Student: The target is a DUF4879 domain-containing protein from Bacillales: MSTFGPAPPLSFLSVYAAYSEKHPDFEYFDEFQFRSAADHGGAYMHVVTAEIGYGHLRQATMEGTRLQSIHSQHIDLTGDNIIDGWFYWWDASGFEEGQFQFQNRSTNHPWNLMSDFIFIQ

The starting antibody Fv is: VH: QVQLVQSGAEVKKPGASVKVSCKASGYRFRLSNMQWVRQAPGQGLEWMGEIIPLYGKAEYTENFKDRVTMTRDTSTSTVYMELSSLRSEDTAVYYCARINLLDYDSDAFDVWGQGTLVTVSS VL: DIQMTQSPSSLSASVGDRVTITCGASENIDKYLNWYQQKPGKAPKLLIYGADNLEDGVPSRFSGSGSGTDFTLTISSLQPEDFATYYCQNKYKSTYTFGQGTKVEIK

Predicted structure:
Amino acid sequence: MSTFGPAPPLSFLSVYAAYSEKHPDFEYFDEFQFRSAADHGGAYMHVVTAEIGYGHLRQATMEGTRLQSIHSQHIDLTGDNIIDGWFYWWDASGFEEGQFQFQNRSTNHPWNLMSDFIFIQ
Amino acid sequence: QVQLVQSGAEVKKPGASVKVSCKASGYRFRLSNMQWVRQAPGQGLEWMGEIIPLYGKAEYTENFKDRVTMTRDTSTSTVYMELSSLRSEDTAVYYCARINLLDYDSDAFDVWGQGTLVTVSS
Amino acid sequence: DIQMTQSPSSLSASVGDRVTITCGASENIDKYLNWYQQKPGKAPKLLIYGADNLEDGVPSRFSGSGSGTDFTLTISSLQPEDFATYYCQNKYKSTYTFGQGTKVEIK
Repeated sequence: MSTFGPAPPLSFLSVYAAYSEKHPDFEYFDEFQFRSAADHGGAYMHVVTAEIGYGHLRQATMEGTRLQSIHSQHIDLTGDNIIDGWFYWWDASGFEEGQFQFQNRSTNHPWNLMSDFIFIQ
Repeated sequence: QVQLVQSGAEVKKPGASVKVSCKASGYRFRLSNMQWVRQAPGQGLEWMGEIIPLYGKAEYTENFKDRVTMTRDTSTSTVYMELSSLRSEDTAVYYCARINLLDYDSDAFDVWGQGTLVTVSS
Repeated sequence: DIQMTQSPSSLSASVGDRVTITCGASENIDKYLNWYQQKPGKAPKLLIYGADNLEDGVPSRFSGSGSGTDFTLTISSLQPEDFATYYCQNKYKSTYTFGQGTKVEIK
């Protein structure tokens, strides 16, 4: 995608990975996965989301509680130094398990809303 | 667990085509560029090109651009590499490999398929 | 395209030896240099990414160093399972290039 025109709308959004004190290596989530395979929890838990396109109303919740983003990383799939999207890290520390939900709304027309979820056990 | 599983060995005649598959599991298939690398017997590694599964967009090296086609099927998390007009020097093991986008600034091929031997003989 | 030149092309060593393999790039590639290990009949395995970062699960006897055009892979104390061929690899202007490989053999 080009950055010379209006910022493109969201075209992809996903809960991507998680890690925690009980499982400190990333657990990456398969394309068709709705529940973590690993047992998570402990002193910290972080969930990574991915989005392609430009959004401005991102919100992550664990069991309905809003979470804070603690880190982000841009995505450049084409290697042309034009940002395609972002990863965001969400701080879910204090939860041993629960339903993680993520959504965002495109910055520009058509203002589409995208969402994804996973149960983290 | 992140895994790439390739189709089985092929024996082909010169002038034929071969289509090798690479099925991914254990990660979000659409968000990882998939590479194809070949290795002729006793030789080193040669990068052939890549496909971006989210976009279905592929780029090929000059040596292969006229003979190779890379495609994907997001419903099965599978990429394909088809090489046409086969010659005896195309006899090689063909590997798929992915890039892990979460490793900071890494363009490394962190997971490889097991390889597919393609033998071209008359 | 960029040329990647490994040295030596092969070497013989004993268990316990310190082994050093070098990789030279024809242009400045900053730290965009990765190292792979390949055993006969197996796919390559990532060892080092970004010149000096150890991949998870790789033994600490492996290390990488360098930036710009000159890079080094070091095995501090060679083990029986380390006899293999080693490749450096970089990305430059959307192209991936492998070195020709260095075969490490039992002395």

Tutor: All structures and binding changes here are computed rather than measured, reflecting how a prediction model rates each variant's interface.

Student: What does H:Y104R do, numbering sequentially along each chain, with H: and L: marking the antibody's heavy and light chains and target residues unprefixed?

Tutor: Predicted affinity rises, and this mutant becomes the working design. The CDR-H3 tyrosine only grazes Q73, and arginine finds no lasting partner. The H:L31 backbone gains a hydrogen bond to Y16, but nothing at the substituted position explains the improvement.

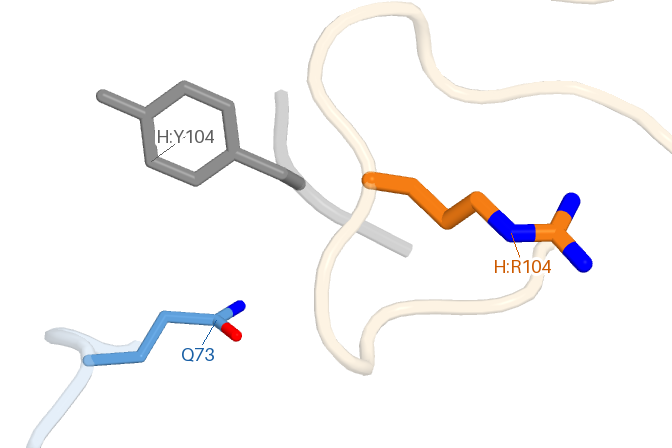
H:Y104R is shown near Q73, with the old side chain gray, the new one orange and target residues blue. Dashes in these pictures mark polar contacts in a single prediction; a bond that most other predictions lack is treated as absent in the text.

Student: What about H:L54P in CDR-H2?

Tutor: It comes out far behind in the prediction. Leucine rests against F12 and I52, whereas proline meets L77 instead. H:R28 gains a hydrogen bond to S14, while H:L31 loses its bond to Y16. Proline probably covers this hydrophobic patch poorly and may constrain the loop.

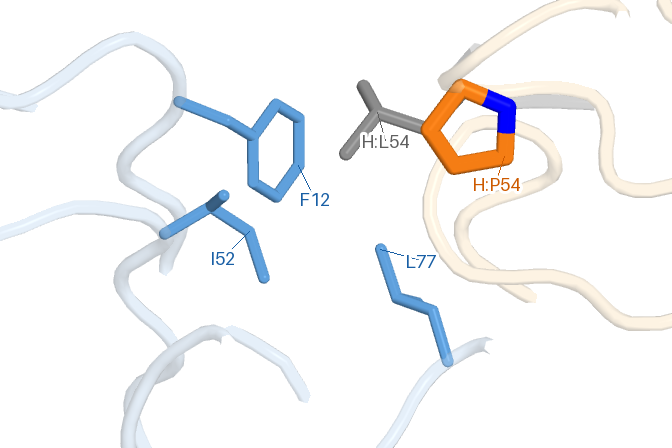
H:L54P is shown with F12, I52 and L77.

Student: And L:D56N in CDR-L2?

Tutor: Computed binding is about the same, so aspartate stays. It sits near the similarly charged D25, which neutral asparagine merely brushes. Any repulsion there seems to cost little.

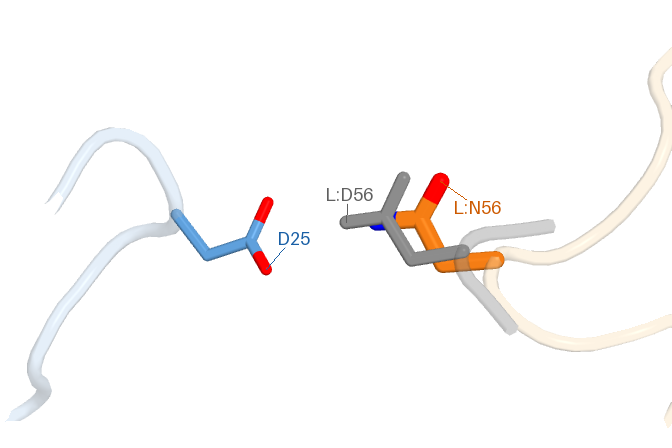
L:D56N appears beside D25.

Student: How does H:R28G/H:L102F fare?

Tutor: The modelled interface deteriorates. In CDR-H1, glycine gives up arginine's salt bridge to D116 and its hydrogen bonds to the V15, F29 and D30 backbones, making only a backbone bond to Y16. In CDR-H3, phenylalanine keeps leucine's aromatic neighbors, Y16, F26, Y28, F87 and W89, and adds V48. Either substitution could be responsible.

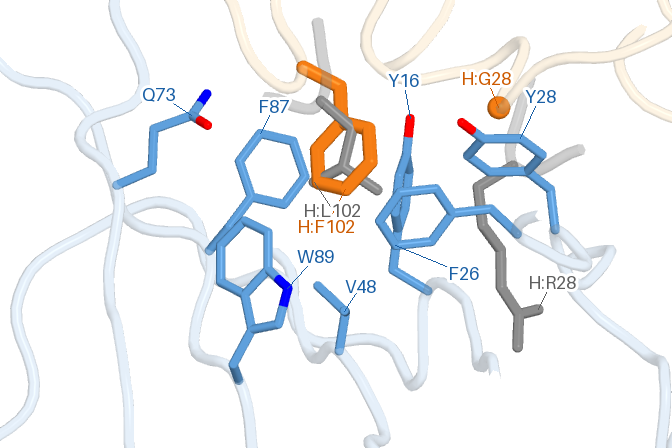
H:R28G/H:L102F is shown with Y16, F26, Y28, V48, F87 and W89.

Student: What happens with H:Y55N/H:L102Y?

Tutor: Predicted affinity falls sharply. In CDR-H2, asparagine loses tyrosine's hydrogen bond to D84 and most of its contact with L77. H:Y102 gains a backbone bond to Q73 but loses Y28. Both the shortened side chain and a hydroxyl among aromatic rings could hurt.

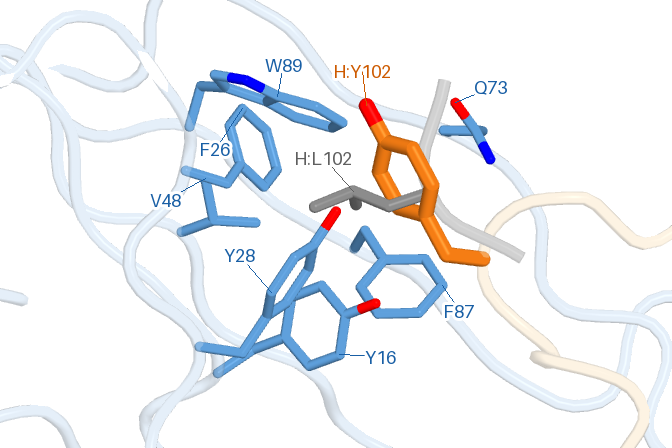
H:L102Y appears among Y16, F26, Y28, Q73, F87 and W89.

Student: And H:R30K/H:L31F in CDR-H1?

Tutor: Computed binding goes down a long way. Lysine still touches F12, but a backbone hydrogen bond replaces the salt bridge to E31. Phenylalanine keeps leucine's contacts with F12, Y16 and I52 and reaches A50, I75 and F87. The ring may crowd that site, though its effect cannot be separated from lysine's.

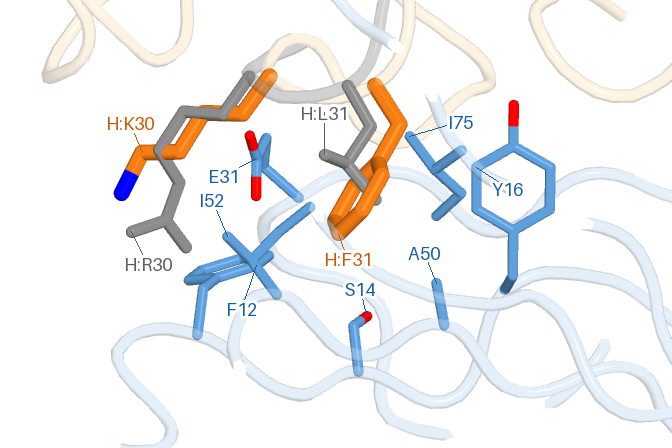
H:R30K/H:L31F is shown with F12, Y16, E31, A50, I52 and I75.

Student: What does H:G26P/H:L101F do?

Tutor: It is predicted to diminish binding. Proline in CDR-H1 lies against D30 but loses glycine's backbone hydrogen bond to it, as fits a residue with no amide hydrogen. Phenylalanine in CDR-H3 retains leucine's contacts with Q73, L77 and F87, adding bulk without new partners. The cost could come from either.

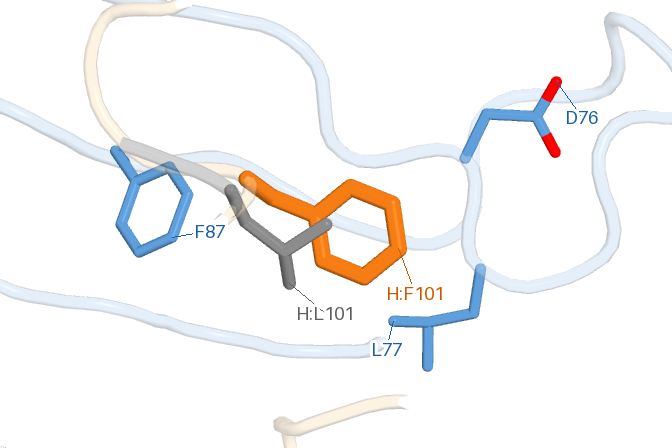
H:L101F appears with D76, L77 and F87.

Student: How about H:L31V/H:L102P?

Tutor: The modelled interface deteriorates severely. Valine keeps the same hydrophobic neighbors but loses the backbone bond to Y16, and proline no longer reaches Y16 or Y28. The hydrogen bonds from H:L101 to Q73 and H:Y55 to D84 also disappear, suggesting that the pair disturbs how the loops sit.

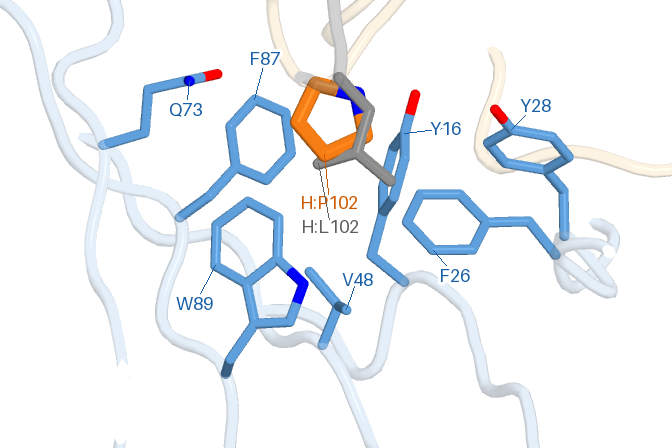
H:L102P is shown among Y16, F26, Y28, Q73, F87 and W89.

Student: And H:L31R?

Tutor: This mutant comes out far behind in the prediction. The model cannot place it reliably, so its contacts are unknown. Plausibly, leucine's site among F12, Y16 and I52 cannot accommodate a long, charged side chain.

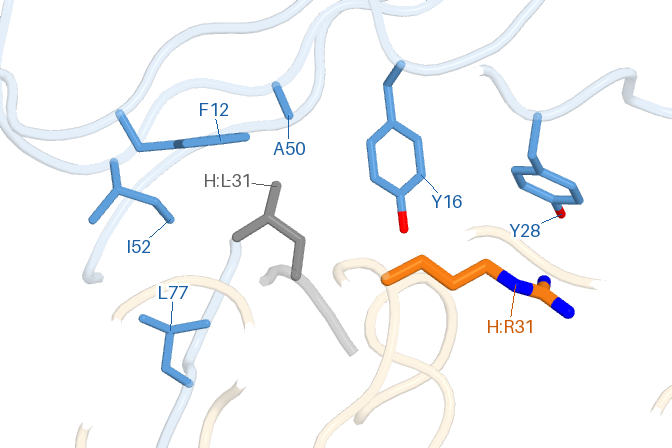
H:L31R appears with F12, Y16, Y28, A50, I52 and L77.

Student: What comes of H:N33F in CDR-H1?

Tutor: Predicted affinity holds roughly level, and asparagine stays. A hydrogen bond to the L77 backbone gives way to nonpolar contact with that residue. Elsewhere H:L31 gains F87, while H:I52 loses T78 and H:Y55 loses its bond to D84, so gains and losses may cancel.

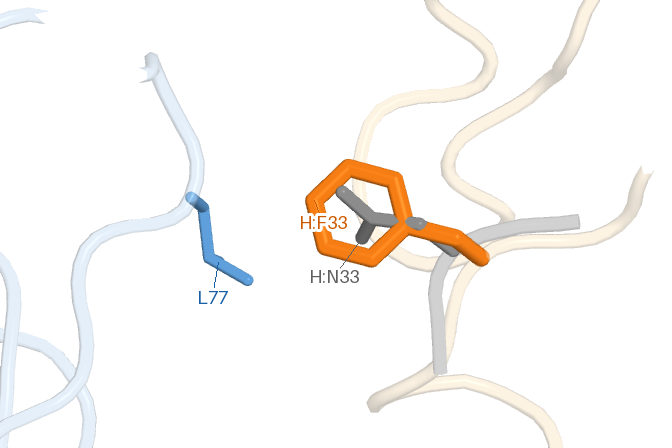
H:N33F is shown beside L77.

Student: What about H:L102F alone?

Tutor: Computed binding goes down. The ring again adds V48 to leucine's contacts, but hydrogen bonds vanish from H:L31 to Y16, H:Y55 to D84 and H:N100 to Y28. The aromatic pocket seems to fit leucine better, with extra bulk perhaps displacing its neighbors.

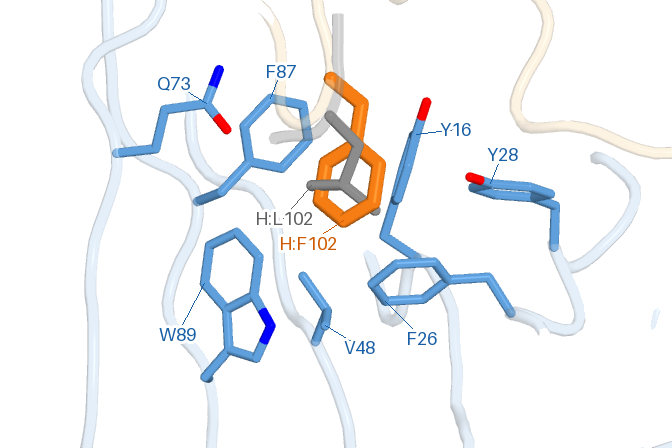
H:L102F appears among Y16, F26, Y28, V48, F87 and W89.

Student: And H:G26N/H:D103H?

Tutor: The prediction is essentially unchanged, so neither is kept. Asparagine preserves the backbone hydrogen bond to D30, and neither aspartate nor histidine at H:103 in CDR-H3 engages the target steadily, which may explain the tolerance.

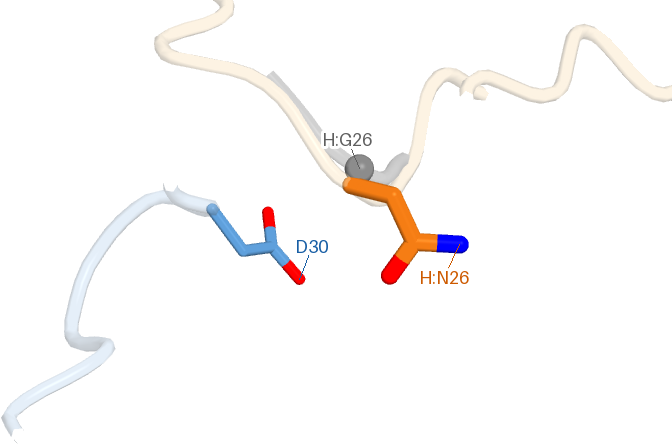
H:G26N is shown beside D30.

Student: How does H:R30L/H:L101T fare?

Tutor: It is predicted to boost binding, and both substitutions join H:Y104R in the working design. Leucine keeps F12 but gives up the E31 salt bridge. Threonine keeps the backbone bond to Q73 while releasing L77 and F87. Elsewhere, H:S77 and H:R28 pick up E31, and H:D103 meets F26. The interface may settle differently, but neither substitution can take sole credit. The H:L31 bond to Y16 goes too, so it appears dispensable.

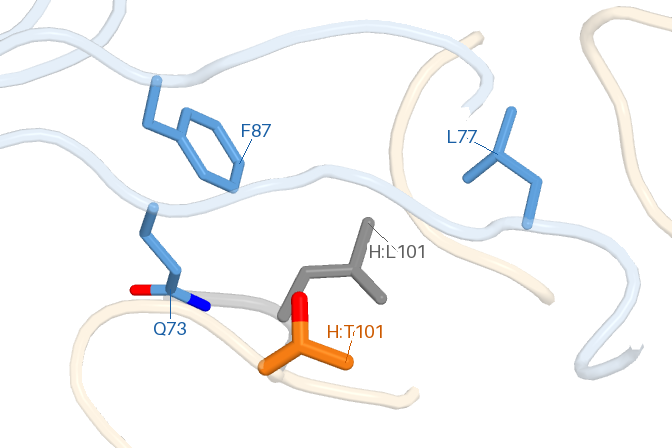
H:L101T appears with Q73, L77 and F87.

Student: What does H:R28I do?

Tutor: The modelled interface improves, and isoleucine enters the working design. It sacrifices the D116 salt bridge and the bond to V15, but still touches S14, Y16, D30 and E31, adds F12, and pairs its backbone with that of F29. H:F29 gains a backbone bond to E31, while H:G26 and H:S77 lose their hydrogen bonds. Beta-branched residues favor extended backbones, which may suit pairing with this target strand.

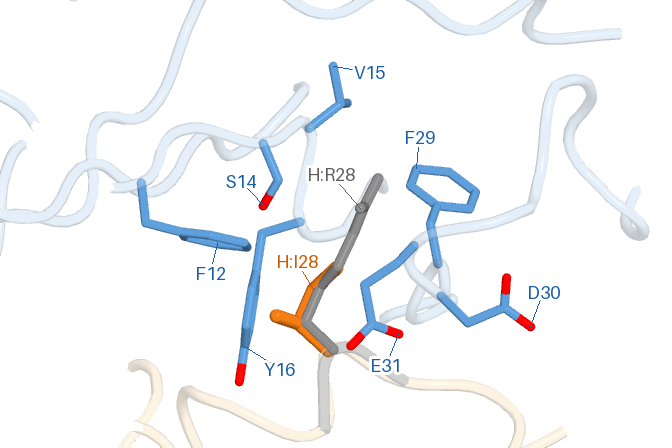
H:R28I is shown with F12, S14, V15, Y16, F29, D30 and E31.

Student: And H:G26L?

Tutor: Predicted affinity falls. Like glycine, leucine only skims Y28, F29 and D30, and the H:F29 bond to E31 is lost. The larger hydrophobic side chain may unsettle the neighboring backbone without earning any packing.

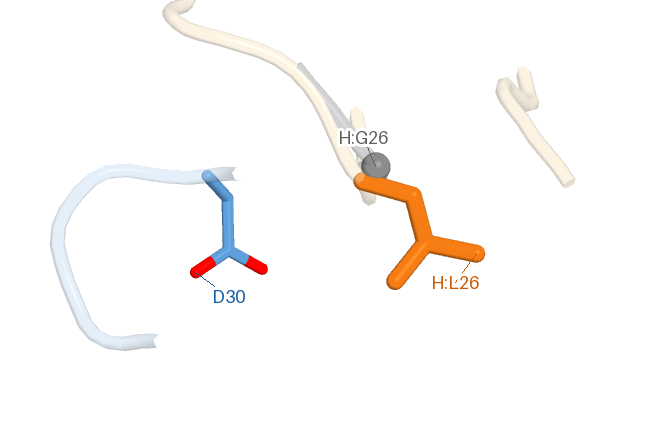
H:G26L appears beside D30.

Student: What about H:N100D in CDR-H3?

Tutor: It comes out behind in the prediction. Aspartate keeps the hydrogen bond to Y28 and also presses against it, while H:F29 loses its bond to E31. The local contacts do not explain the decline, though partly burying a charge could be costly.

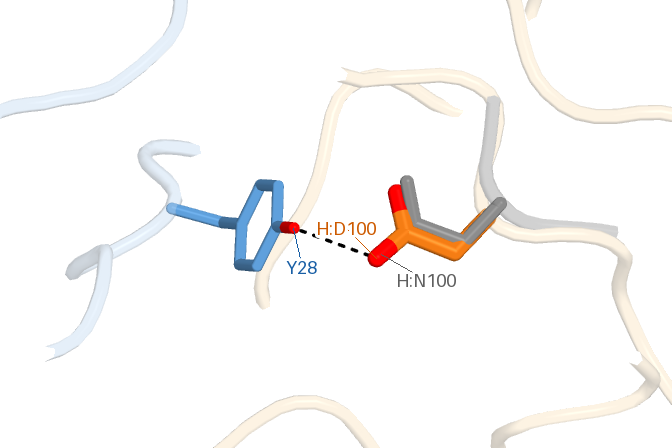
H:N100D is shown beside Y28.

Student: How does H:L31I do?

Tutor: Computed binding hardly moves, so leucine stays. Both isomers touch F12, Y16 and I52, with some reshuffling of nearby contacts. Matching size and hydrophobicity seems sufficient here.

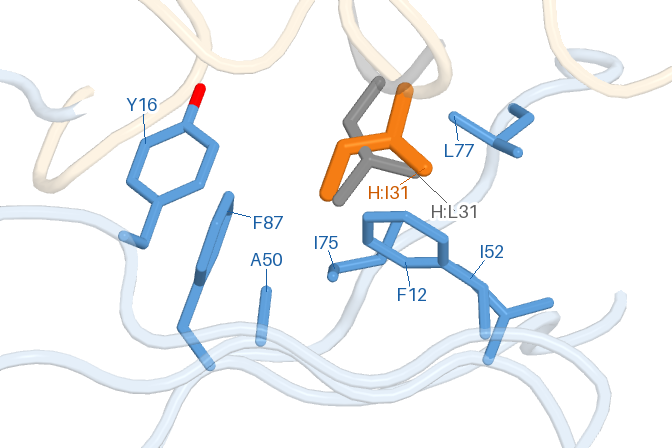
H:L31I appears among F12, Y16, A50, I52, I75, L77 and F87.

Student: Which design is best overall?

Tutor: H:R28I/H:R30L/H:L101T/H:Y104R comes out far ahead of the start in the prediction, with a confidently modelled interface: VH: QVQLVQSGAEVKKPGASVKVSCKASGYIFLLSNMQWVRQAPGQGLEWMGEIIPLYGKAEYTENFKDRVTMTRDTSTSTVYMELSSLRSEDTAVYYCARINTLDRDSDAFDVWGQGTLVTVSS VL: DIQMTQSPSSLSASVGDRVTITCGASENIDKYLNWYQQKPGKAPKLLIYGADNLEDGVPSRFSGSGSGTDFTLTISSLQPEDFATYYCQNKYKSTYTFGQGTKVEIK

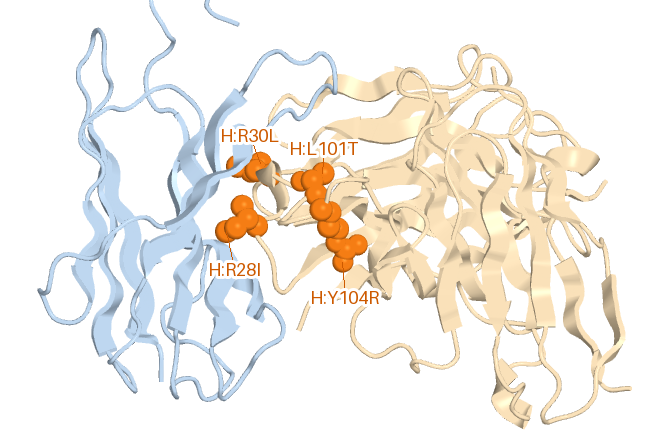
The whole complex shows the target in pale blue and the binder in pale orange, with side chains changed from the start as orange spheres.

Student: What does this target want from a binder?

Tutor: The predictions favor medium-sized aliphatic side chains against its aromatic-rich strands. That means leucine at H:102 among Y16, F26, Y28, F87 and W89, leucine or isoleucine at H:31 against F12, Y16 and I52, isoleucine at H:28, and leucine at H:54. Leucine at H:30 and threonine at H:101 are favored as a pair, and arginine at H:104 helps without a steady contact.

Around these, the best model holds hydrogen bonds from neutral H:N100 to Y28, from H:Y55 to D84, and from the binder's backbone to F29, E31 and Q73. The starting salt bridges appear expendable. The predictions disfavor arginine at H:31, aspartate at H:100, phenylalanine at H:102, proline at H:54 and leucine at H:26. Other rings or prolines at H:26, H:31, H:101 and H:102 also warrant caution, although that evidence comes only from paired substitutions.